User: The target is an unannotated protein from an unclassified Lentimonas, possibly just one domain of it.

Target sequence: MKGIVSYYERPDCQCNARQKQQLRDAGYVLQVFNLLEKQWEASNLNKFFAEQGIHDCVNRHAPQIVSGDFDPASLDERALLNAMLEQPTLIQHPLIFFRGQFASGFKNELVTQLLGTE

The starting design is a 64-residue minibinder: SSPFFLDLAEILGIDPNDPDAVKKIPAAVEEKAKTMGGLEAELLRSALRFMQADLARQAAESGQ

Here is the predicted structure of the unmutated complex.
């Protein structure tokens, strides 16, 4: 047994099913939560961005970004974090926790470690 | 029976072959959670609820 992975998903995203299955096939047990329904505290949410840098953890497909109404590059880290708290669709999903390690998205060092059995 | 059982037993230092392991897990979760940060404690308690739901469902199915 490899342990329990906490996976905060966008339930409306088709990528979730494939990603969750990859983690289960690798031998992990998943706790699956709804990213959009979680009421985040700033300090807890920010843990998911600390290693990658919050500007690399923005969902570039968010409607407000695609429309040009929101420019994450114009915001400092605190302002961007506050924007993500108000509009969780800005967060690069999934958010992943495993044994004290936090990551955003599915292309990062934590996911490489979880799936990277060569 | 529950995919969470073995991992919780390992996290908590409980022998999974102990016939009372399932009974010991809830108290052990609470003791372990006291030593954790708020989010980590929340996730540990949530894993317990997932296990208990799995076991309750299985008991209902096999308790005919």
């Amino acid at each position: 047994m490899k342990g329990i992975v906490s996976y905060y998903e966008r339930p409306d995203c088709q990528c979730n099913a494939r990603q969750k299955q990859q983690l289960r096939d690798a031998g992990y047990v998943l706790q699956v939560f709804n990213l959009l329904e979680k009421q985040w505290e700033a300090s807890n949410l920010n843990k998911f961005f600390a290693e990658q840098g919050i500007h690399d953890c923005v969902n570039r497909h968010a409607p407000q970004i695609v429309s040009g109404d929101f420019d994450p590059a114009s915001l400092d880290e605190r302002a961007l974090l506050n924007a993500m708290l108000e509009q969780p669709t800005l967060i690069q999903h999934p958010l992943i926790f495993f044994r004290g390690q936090f990551a955003s998205g599915f292309k990062n060092e934590l996911v490489t470690q979880l799936l990277g059995t060569e | 029976s529950s995919p969470f059982f073995l991992d919780l037993a390992e996290i908590l230092g409980i022998d999974p072959n102990d016939p009372d392991a399932v009974k010991k897990i809830p108290a052990a979760v609470e003791e372990k959670a006291k030593t954790m940060g708020g989010l980590e404690a929340e996730l540990l308690r949530s894993a317990l609820r997932f296990m208990q739901a799995d076991l309750a469902r299985q008991a209902a199915e096999s308790g005919q």

Where does it sit?

Advisor: Its first and third helices lie against the target's strands, around Ile4, Val29, Gln31, Phe33 and Phe97. The site extends to the target's Met1 and Lys38 in loops, and Asn44 and Phe48 in a helix. All structures and changes in binding here are computed, not measured.

User: In the first trial, would phenylalanine in place of Glu10 and tyrosine in place of Leu39 alter the starting design's predicted binding?

Advisor: Yes, it is much weaker, with no reliable pose. The binder's Glu10 originally touches the target's Met1, while Leu39, on the third helix, nestles against the target's Asn44, Phe48 and Phe102. Tyrosine may be too bulky there, but either change could be responsible.

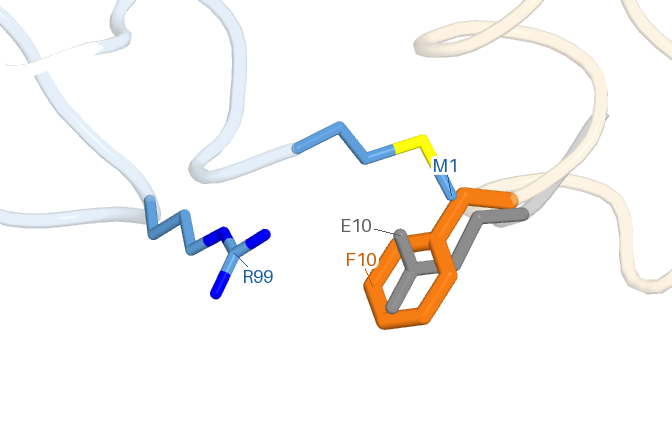
Phenylalanine in place of Glu10, overlaid on the earlier pose near the target's Met1 and Arg99, with the old side chain gray, the new one orange and target residues blue. Here and below, any dashes link polar atoms that lie close in one sampled model; the discussion ignores those that don't recur across predictions.

User: Gain, loss or no change from tyrosine in place of Leu6, lysine in place of Leu39 and leucine in place of Phe50?

Advisor: A predicted loss, and the placement is uncertain. The binder's Leu6 and Phe50 start out against the target's Met1 and Gln31, respectively. Lysine at 39 would bring a charge beside the target's aromatic rings, one possible cost among these changes.

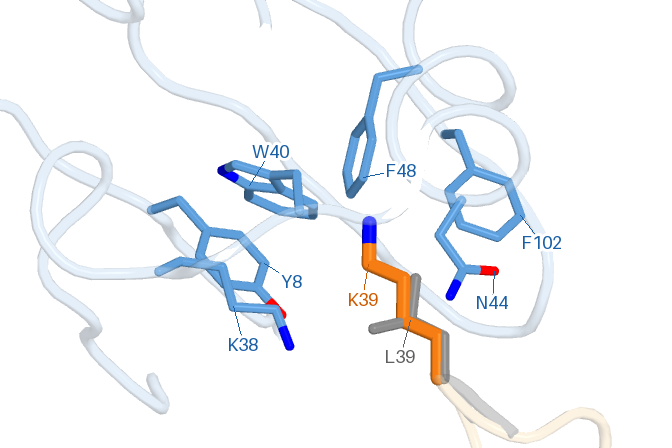
Lysine in place of Leu39, overlaid on the earlier pose near the target's Asn44, Phe48 and Phe102.

User: Say whether glutamate in place of Pro3, with valine in place of Ala47, raises predicted binding.

Advisor: It doesn't; it lowers it. The binder's Pro3, in the opening loop, rests on the target's Val29, and Ala47 only grazes the target's Ile4 and Gln31. With no dependable model of the new complex, the cause stays open.

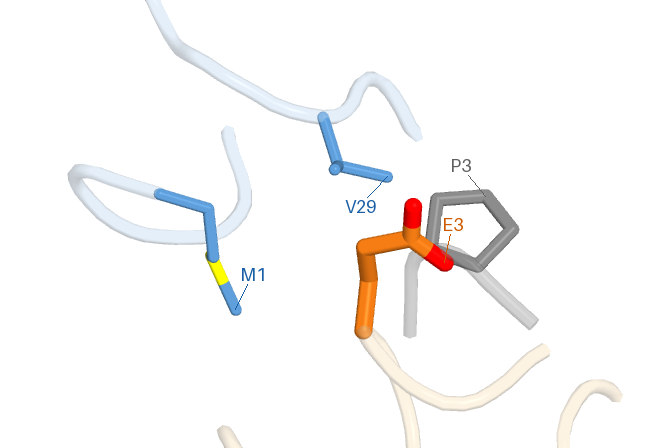
Glutamate in place of Pro3, with the target's Met1 and Val29.

User: Would methionine in place of Phe4 and aspartate in place of Glu40 make the binder hold any differently?

Advisor: Yes, far more weakly by prediction, with no settled pose. The binder's Phe4 spreads its ring over the target's Ile4, Val29, Leu30 and Gln31, and Glu40 leans on the target's Phe97. Losing the flat ring or shortening the acid could each cost packing.

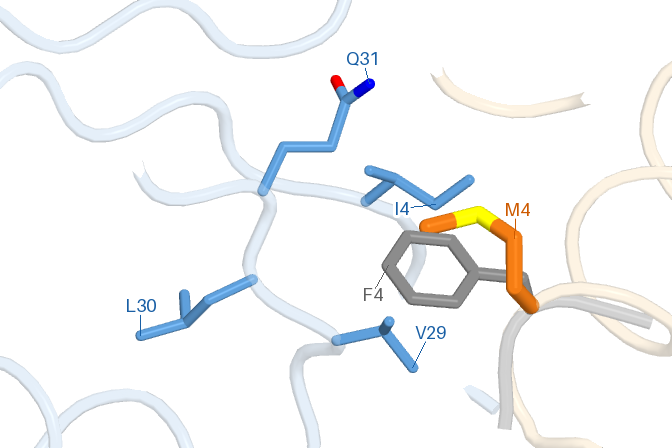
Methionine in place of Phe4, overlaid on the earlier pose near the target's Ile4, Val29, Leu30 and Gln31.

User: Gain, loss or no change from phenylalanine in place of Leu39 and proline in place of Glu42?

Advisor: A predicted loss, again without a trustworthy pose. Proline removes the binder's salt bridge from Glu42 to the target's Lys38 and may distort the third helix, so the larger ring at 39 cannot be judged separately.

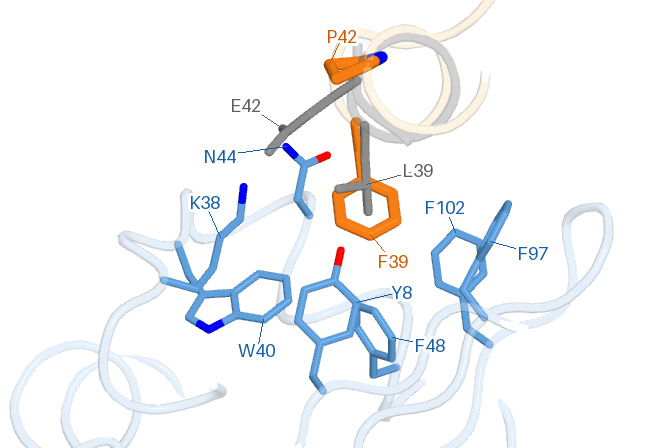
Phenylalanine in place of Leu39 and proline in place of Glu42, with target residues including Lys38, Phe48 and Phe102.

User: Say whether valine in place of Glu40, alone, raises binding.

Advisor: It doesn't; predicted binding falls sharply, and the pose becomes uncertain. Although the binder's Glu40 lies against the target's hydrophobic Phe97, a nonpolar replacement does not help. Short, branched valine probably lacks the reach, the charge or the helix preference that suits this spot.

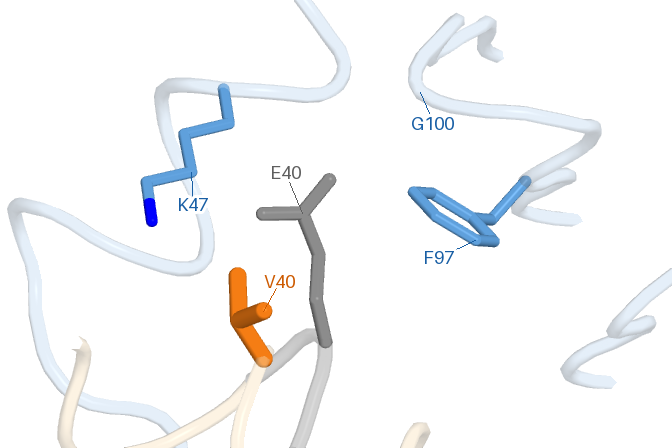
Valine in place of Glu40, with the target's Lys47, Phe97 and Gly100.

User: Would glutamate in place of Asp7 make any difference?

Advisor: Yes, predicted binding is much stronger, and this becomes the running best. Like aspartate, the binder's Glu7 touches the target's Met1, Gly3 and Ile4 and hydrogen-bonds to the Gly3 backbone, but it also reaches the target's Val29. The binder's Ala47 gains a backbone hydrogen bond to the target's Gln31. The extra methylene seems to improve the fit.

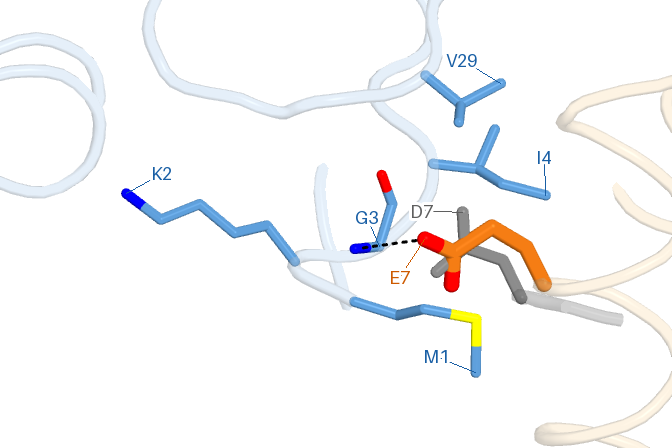
Glutamate in place of Asp7, with the target's Met1, Gly3, Ile4 and Val29.

User: Gain, loss or no change from glutamine in place of Glu7, alanine in place of Leu43 and methionine in place of Phe50?

Advisor: A large predicted loss, with no clear placement. In the running best, the binder's Leu43 sits against the target's Ser6, Phe33 and Phe97, and Phe50 covers the target's Gln31 and Phe33. Alanine could leave a hollow, though the lost ring and the lost charge at 7 may also matter.

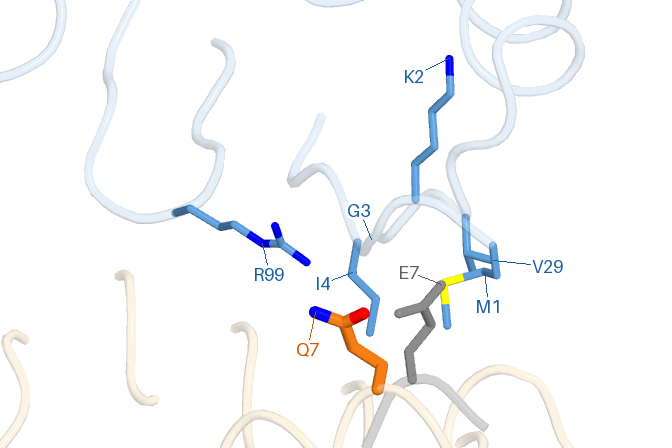
Glutamine in place of Glu7, with the target's Met1, Gly3, Ile4 and Val29.

User: Say whether tyrosine in place of Phe4, valine in place of Glu7 and arginine in place of Ile11 raise binding.

Advisor: They don't; they are predicted to lower it greatly. The binder's Tyr4 hydrogen-bonds to the target's Leu30 backbone, but its packing shrinks to Val29. Val7 loses the target's Val29 and the bond to Gly3. Arg11 makes no lasting contact where isoleucine brushed the target's Ile4, and the binder's Ala47 loses its hydrogen bond. The new bond apparently cannot offset all this.

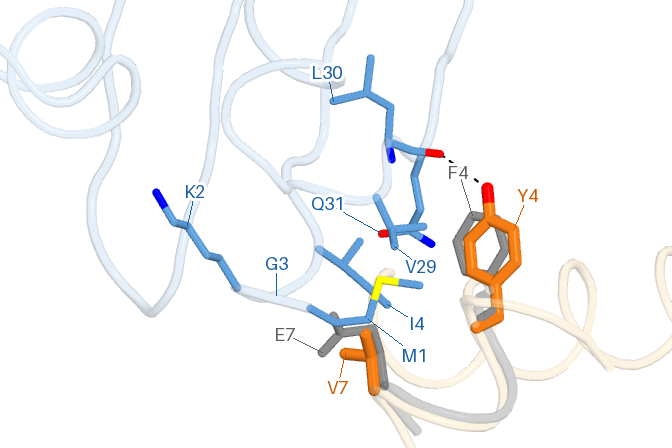
Valine in place of Glu7 and tyrosine in place of Phe4, with the target's Gly3, Ile4, Val29 and Leu30.

User: Would threonine in place of Glu40, valine in place of Leu43 and threonine in place of Ala47 bind any differently from the running best?

Advisor: Yes, much more weakly in the prediction, which finds no convincing pose. The original residues meet the target's Phe97 and Gln31, with Leu43 also reaching Ser6 and Phe33. Each replacement branches close to the backbone, and together they may unsettle the third helix.

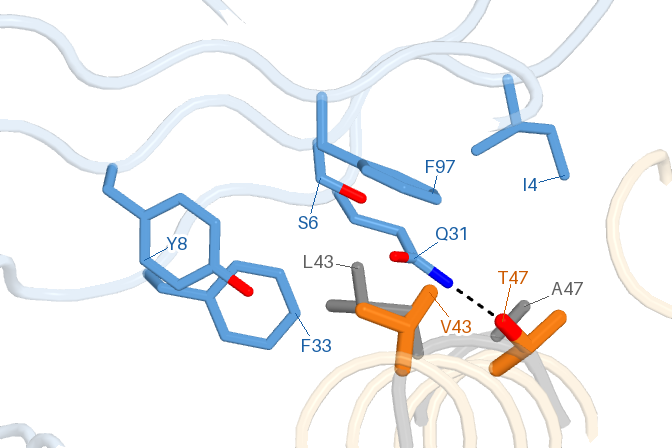
Valine in place of Leu43 and threonine in place of Ala47, with the target's Gln31, Phe33 and Phe97.

User: Gain, loss or no change from aspartate in place of Ser46 and arginine in place of Phe50?

Advisor: A predicted gain, and both are carried forward. The binder's Asp46 keeps serine's hydrogen bond to the target's Gln31 and its contact with Phe33. Arg50 leaves Phe33 but stays on Gln31 and hydrogen-bonds to the target's Val32 backbone. The binder's Phe4 loses the target's Leu30, and Ala47 its hydrogen bond. Arginine may suit the strand's exposed backbone, and could pair with Asp46 one helical turn away, but the credit cannot be divided.

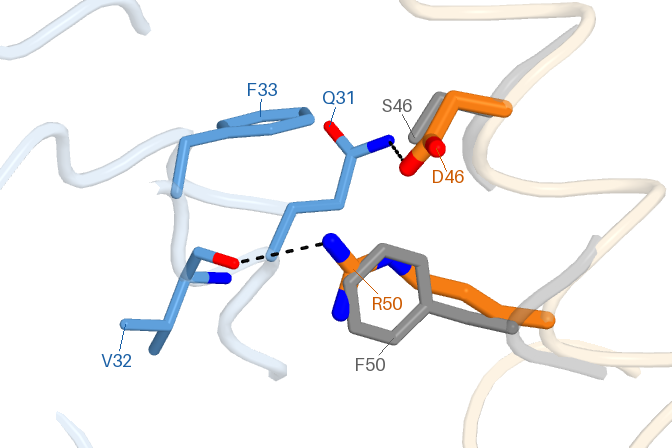
Arginine in place of Phe50 and aspartate in place of Ser46, with the target's Gln31, Val32 and Phe33.

User: Say whether proline in place of Glu7, aspartate in place of Gly38 and isoleucine in place of Leu43 raise predicted binding.

Advisor: They do, giving a new running best. The binder's Pro7 keeps the target's Met1, Gly3 and Ile4 but gives up Val29 and the hydrogen bond. Asp38 skims the target's Asn44, where glycine had no steady contact. Ile43 retains the target's Phe97 and a backbone bond to Gln31, losing Ser6 and Phe33.

Elsewhere, the binder's Leu6 and Glu10 come off the target's Met1, and Glu10 forms a salt bridge with the target's Arg99. The binder's Glu40 forms another with the target's Lys47 and reaches Phe102. Since the changed residues mostly shed contacts, the gain may reflect a reseating of the binder.

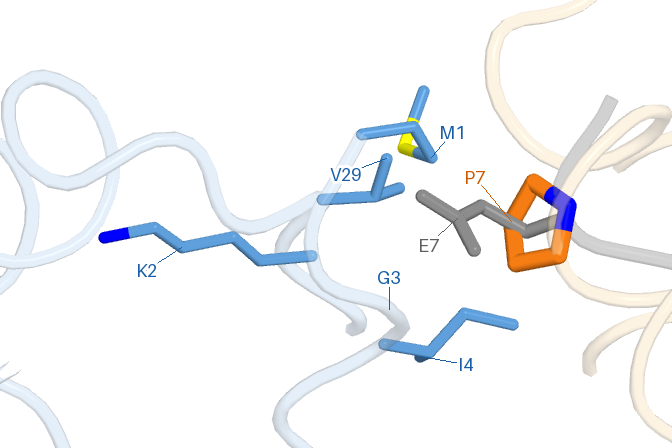
Proline in place of Glu7, with the target's Met1, Gly3, Ile4 and Val29.

User: Would alanine in place of Leu39, serine in place of Glu40 and leucine in place of Arg50 alter binding?

Advisor: Yes, it is predicted to be far weaker, with no reliable pose. Alanine is probably too small for Leu39's niche among the target's Trp40, Asn44, Phe48 and Phe102. Serine cannot form the salt bridge to the target's Lys47, nor leucine the side-chain bond to its Val32.

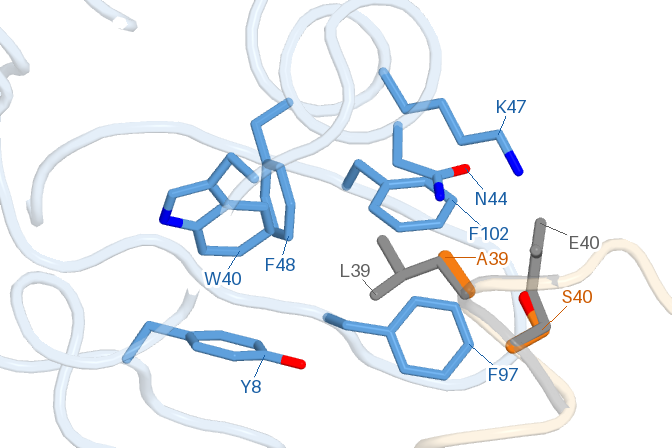
Alanine in place of Leu39 and serine in place of Glu40, overlaid on the earlier pose near the target's Trp40, Lys47, Phe48 and Phe102.

User: Gain, loss or no change from lysine in place of Phe4 and tyrosine in place of Leu39?

Advisor: A large predicted loss, and the placement is unresolved. Lysine swaps the ring lying on the target's Ile4, Val29 and Gln31 for a flexible, charged chain, while tyrosine may crowd the aromatic niche at the other end of the site.

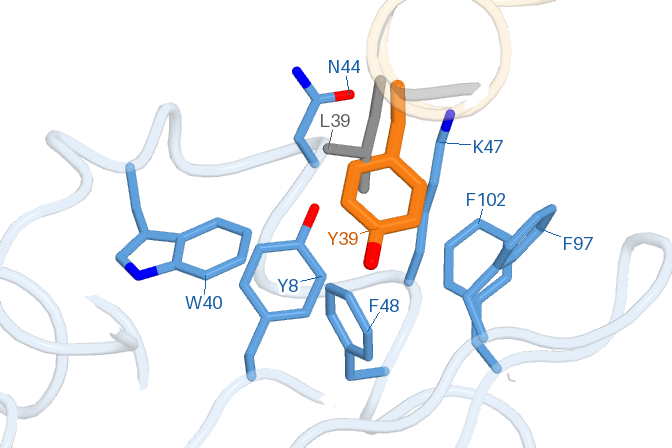
Tyrosine in place of Leu39, overlaid on the earlier pose near the target's Trp40, Asn44, Phe48 and Phe102.

User: Say whether alanine in place of Glu10 raises binding.

Advisor: It doesn't; predicted binding is essentially flat, so the running best stands. The binder's Ala10 loses the salt bridge to the target's Arg99 and merely brushes Met1. That bridge seems to add little, perhaps because water competes for both charges.

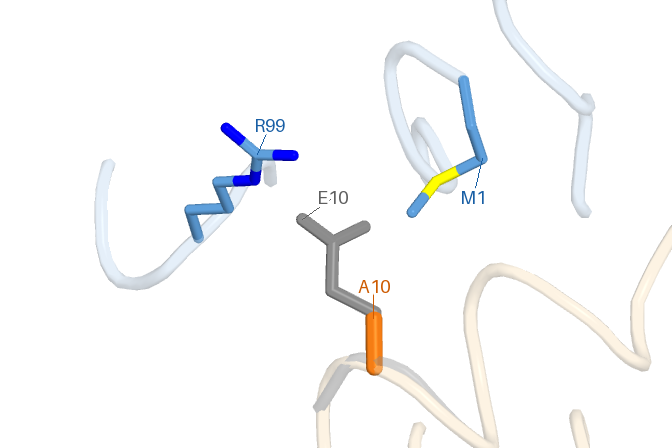
Alanine in place of Glu10, with the target's Met1 and Arg99.

User: Would methionine in place of Pro7 and aspartate in place of Glu42 bind any differently?

Advisor: Yes, more weakly by prediction. The binder's Asp42 preserves the salt bridge to the target's Lys38, but Met7 keeps only the target's Ile4, losing Met1 and Gly3. The binder's Pro3 and Leu6 pick up the target's Met1, while Phe4 slips off Val29. This suggests a poorer seat for the first helix, though the shorter acid may contribute.

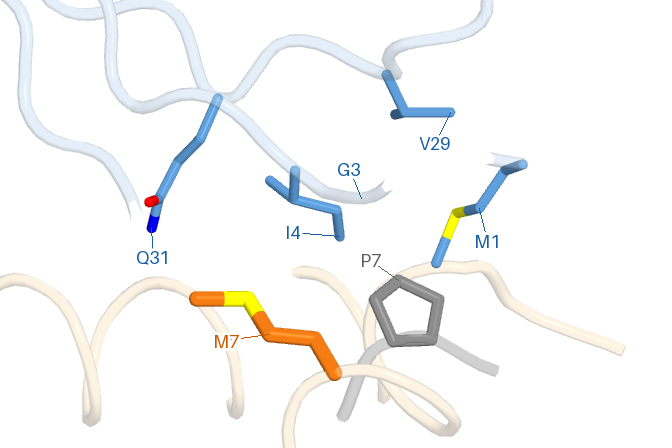
Methionine in place of Pro7, with the target's Met1, Gly3, Ile4 and Val29.

User: Gain, loss or no change from aspartate in place of Pro3, histidine in place of Phe4 and valine in place of Ala47?

Advisor: A predicted loss. The binder's Asp3 still meets the target's Val29, and Val47 sits more closely than alanine on the target's Ile4. His4, however, only grazes the target's Ile4 and Val29 and leaves Gln31. Its smaller, more polar ring is a plausible cause, though not an isolated one.

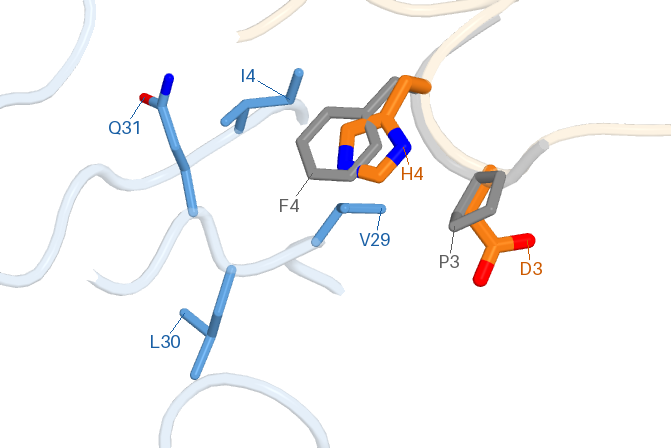
Histidine in place of Phe4 and aspartate in place of Pro3, with the target's Ile4, Val29 and Gln31.

User: Which design comes out best overall?

Advisor: The one from the twelfth trial, with Pro7, Asp38, Ile43, Asp46 and Arg50. It has a confidently modelled interface and is predicted to bind far better than the start.

Final sequence: SSPFFLPLAEILGIDPNDPDAVKKIPAAVEEKAKTMGDLEAEILRDALRRMQADLARQAAESGQ

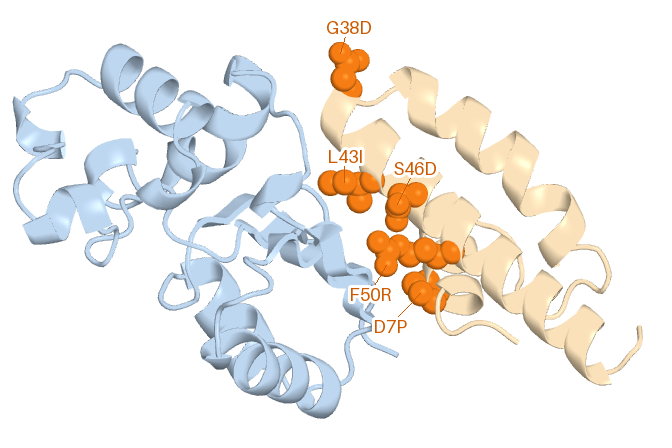
The whole final complex, with the target pale blue, the binder pale orange and side chains that differ from the start as orange spheres.

User: What does this target want from a binder?

Advisor: The predictions favor hydrophobic anchors at both ends of the site: the binder's Phe4 on the target's Ile4, Val29 and Gln31, and Leu39 among the target's Trp40, Phe48 and Phe102. Every variant replacing either fares worse, though always alongside other changes.

Single changes give firmer evidence. Binder position 40 favors glutamate over valine, and in the final model it reaches the target's Phe97, Phe102 and Lys47. Position 7 favors glutamate over aspartate, with proline also fitting in combination. Position 10 does about as well without its salt bridge.

Along the rest of the third helix, the favored designs have Glu42 facing the target's Lys38, leucine or isoleucine at 43 against the target's Phe97, and the polar pair Asp46 and Arg50 by the target's Gln31 and Val32. The predictions argue against swapping the anchors, shortening the side chains at 40 or 43, or putting proline in that helix.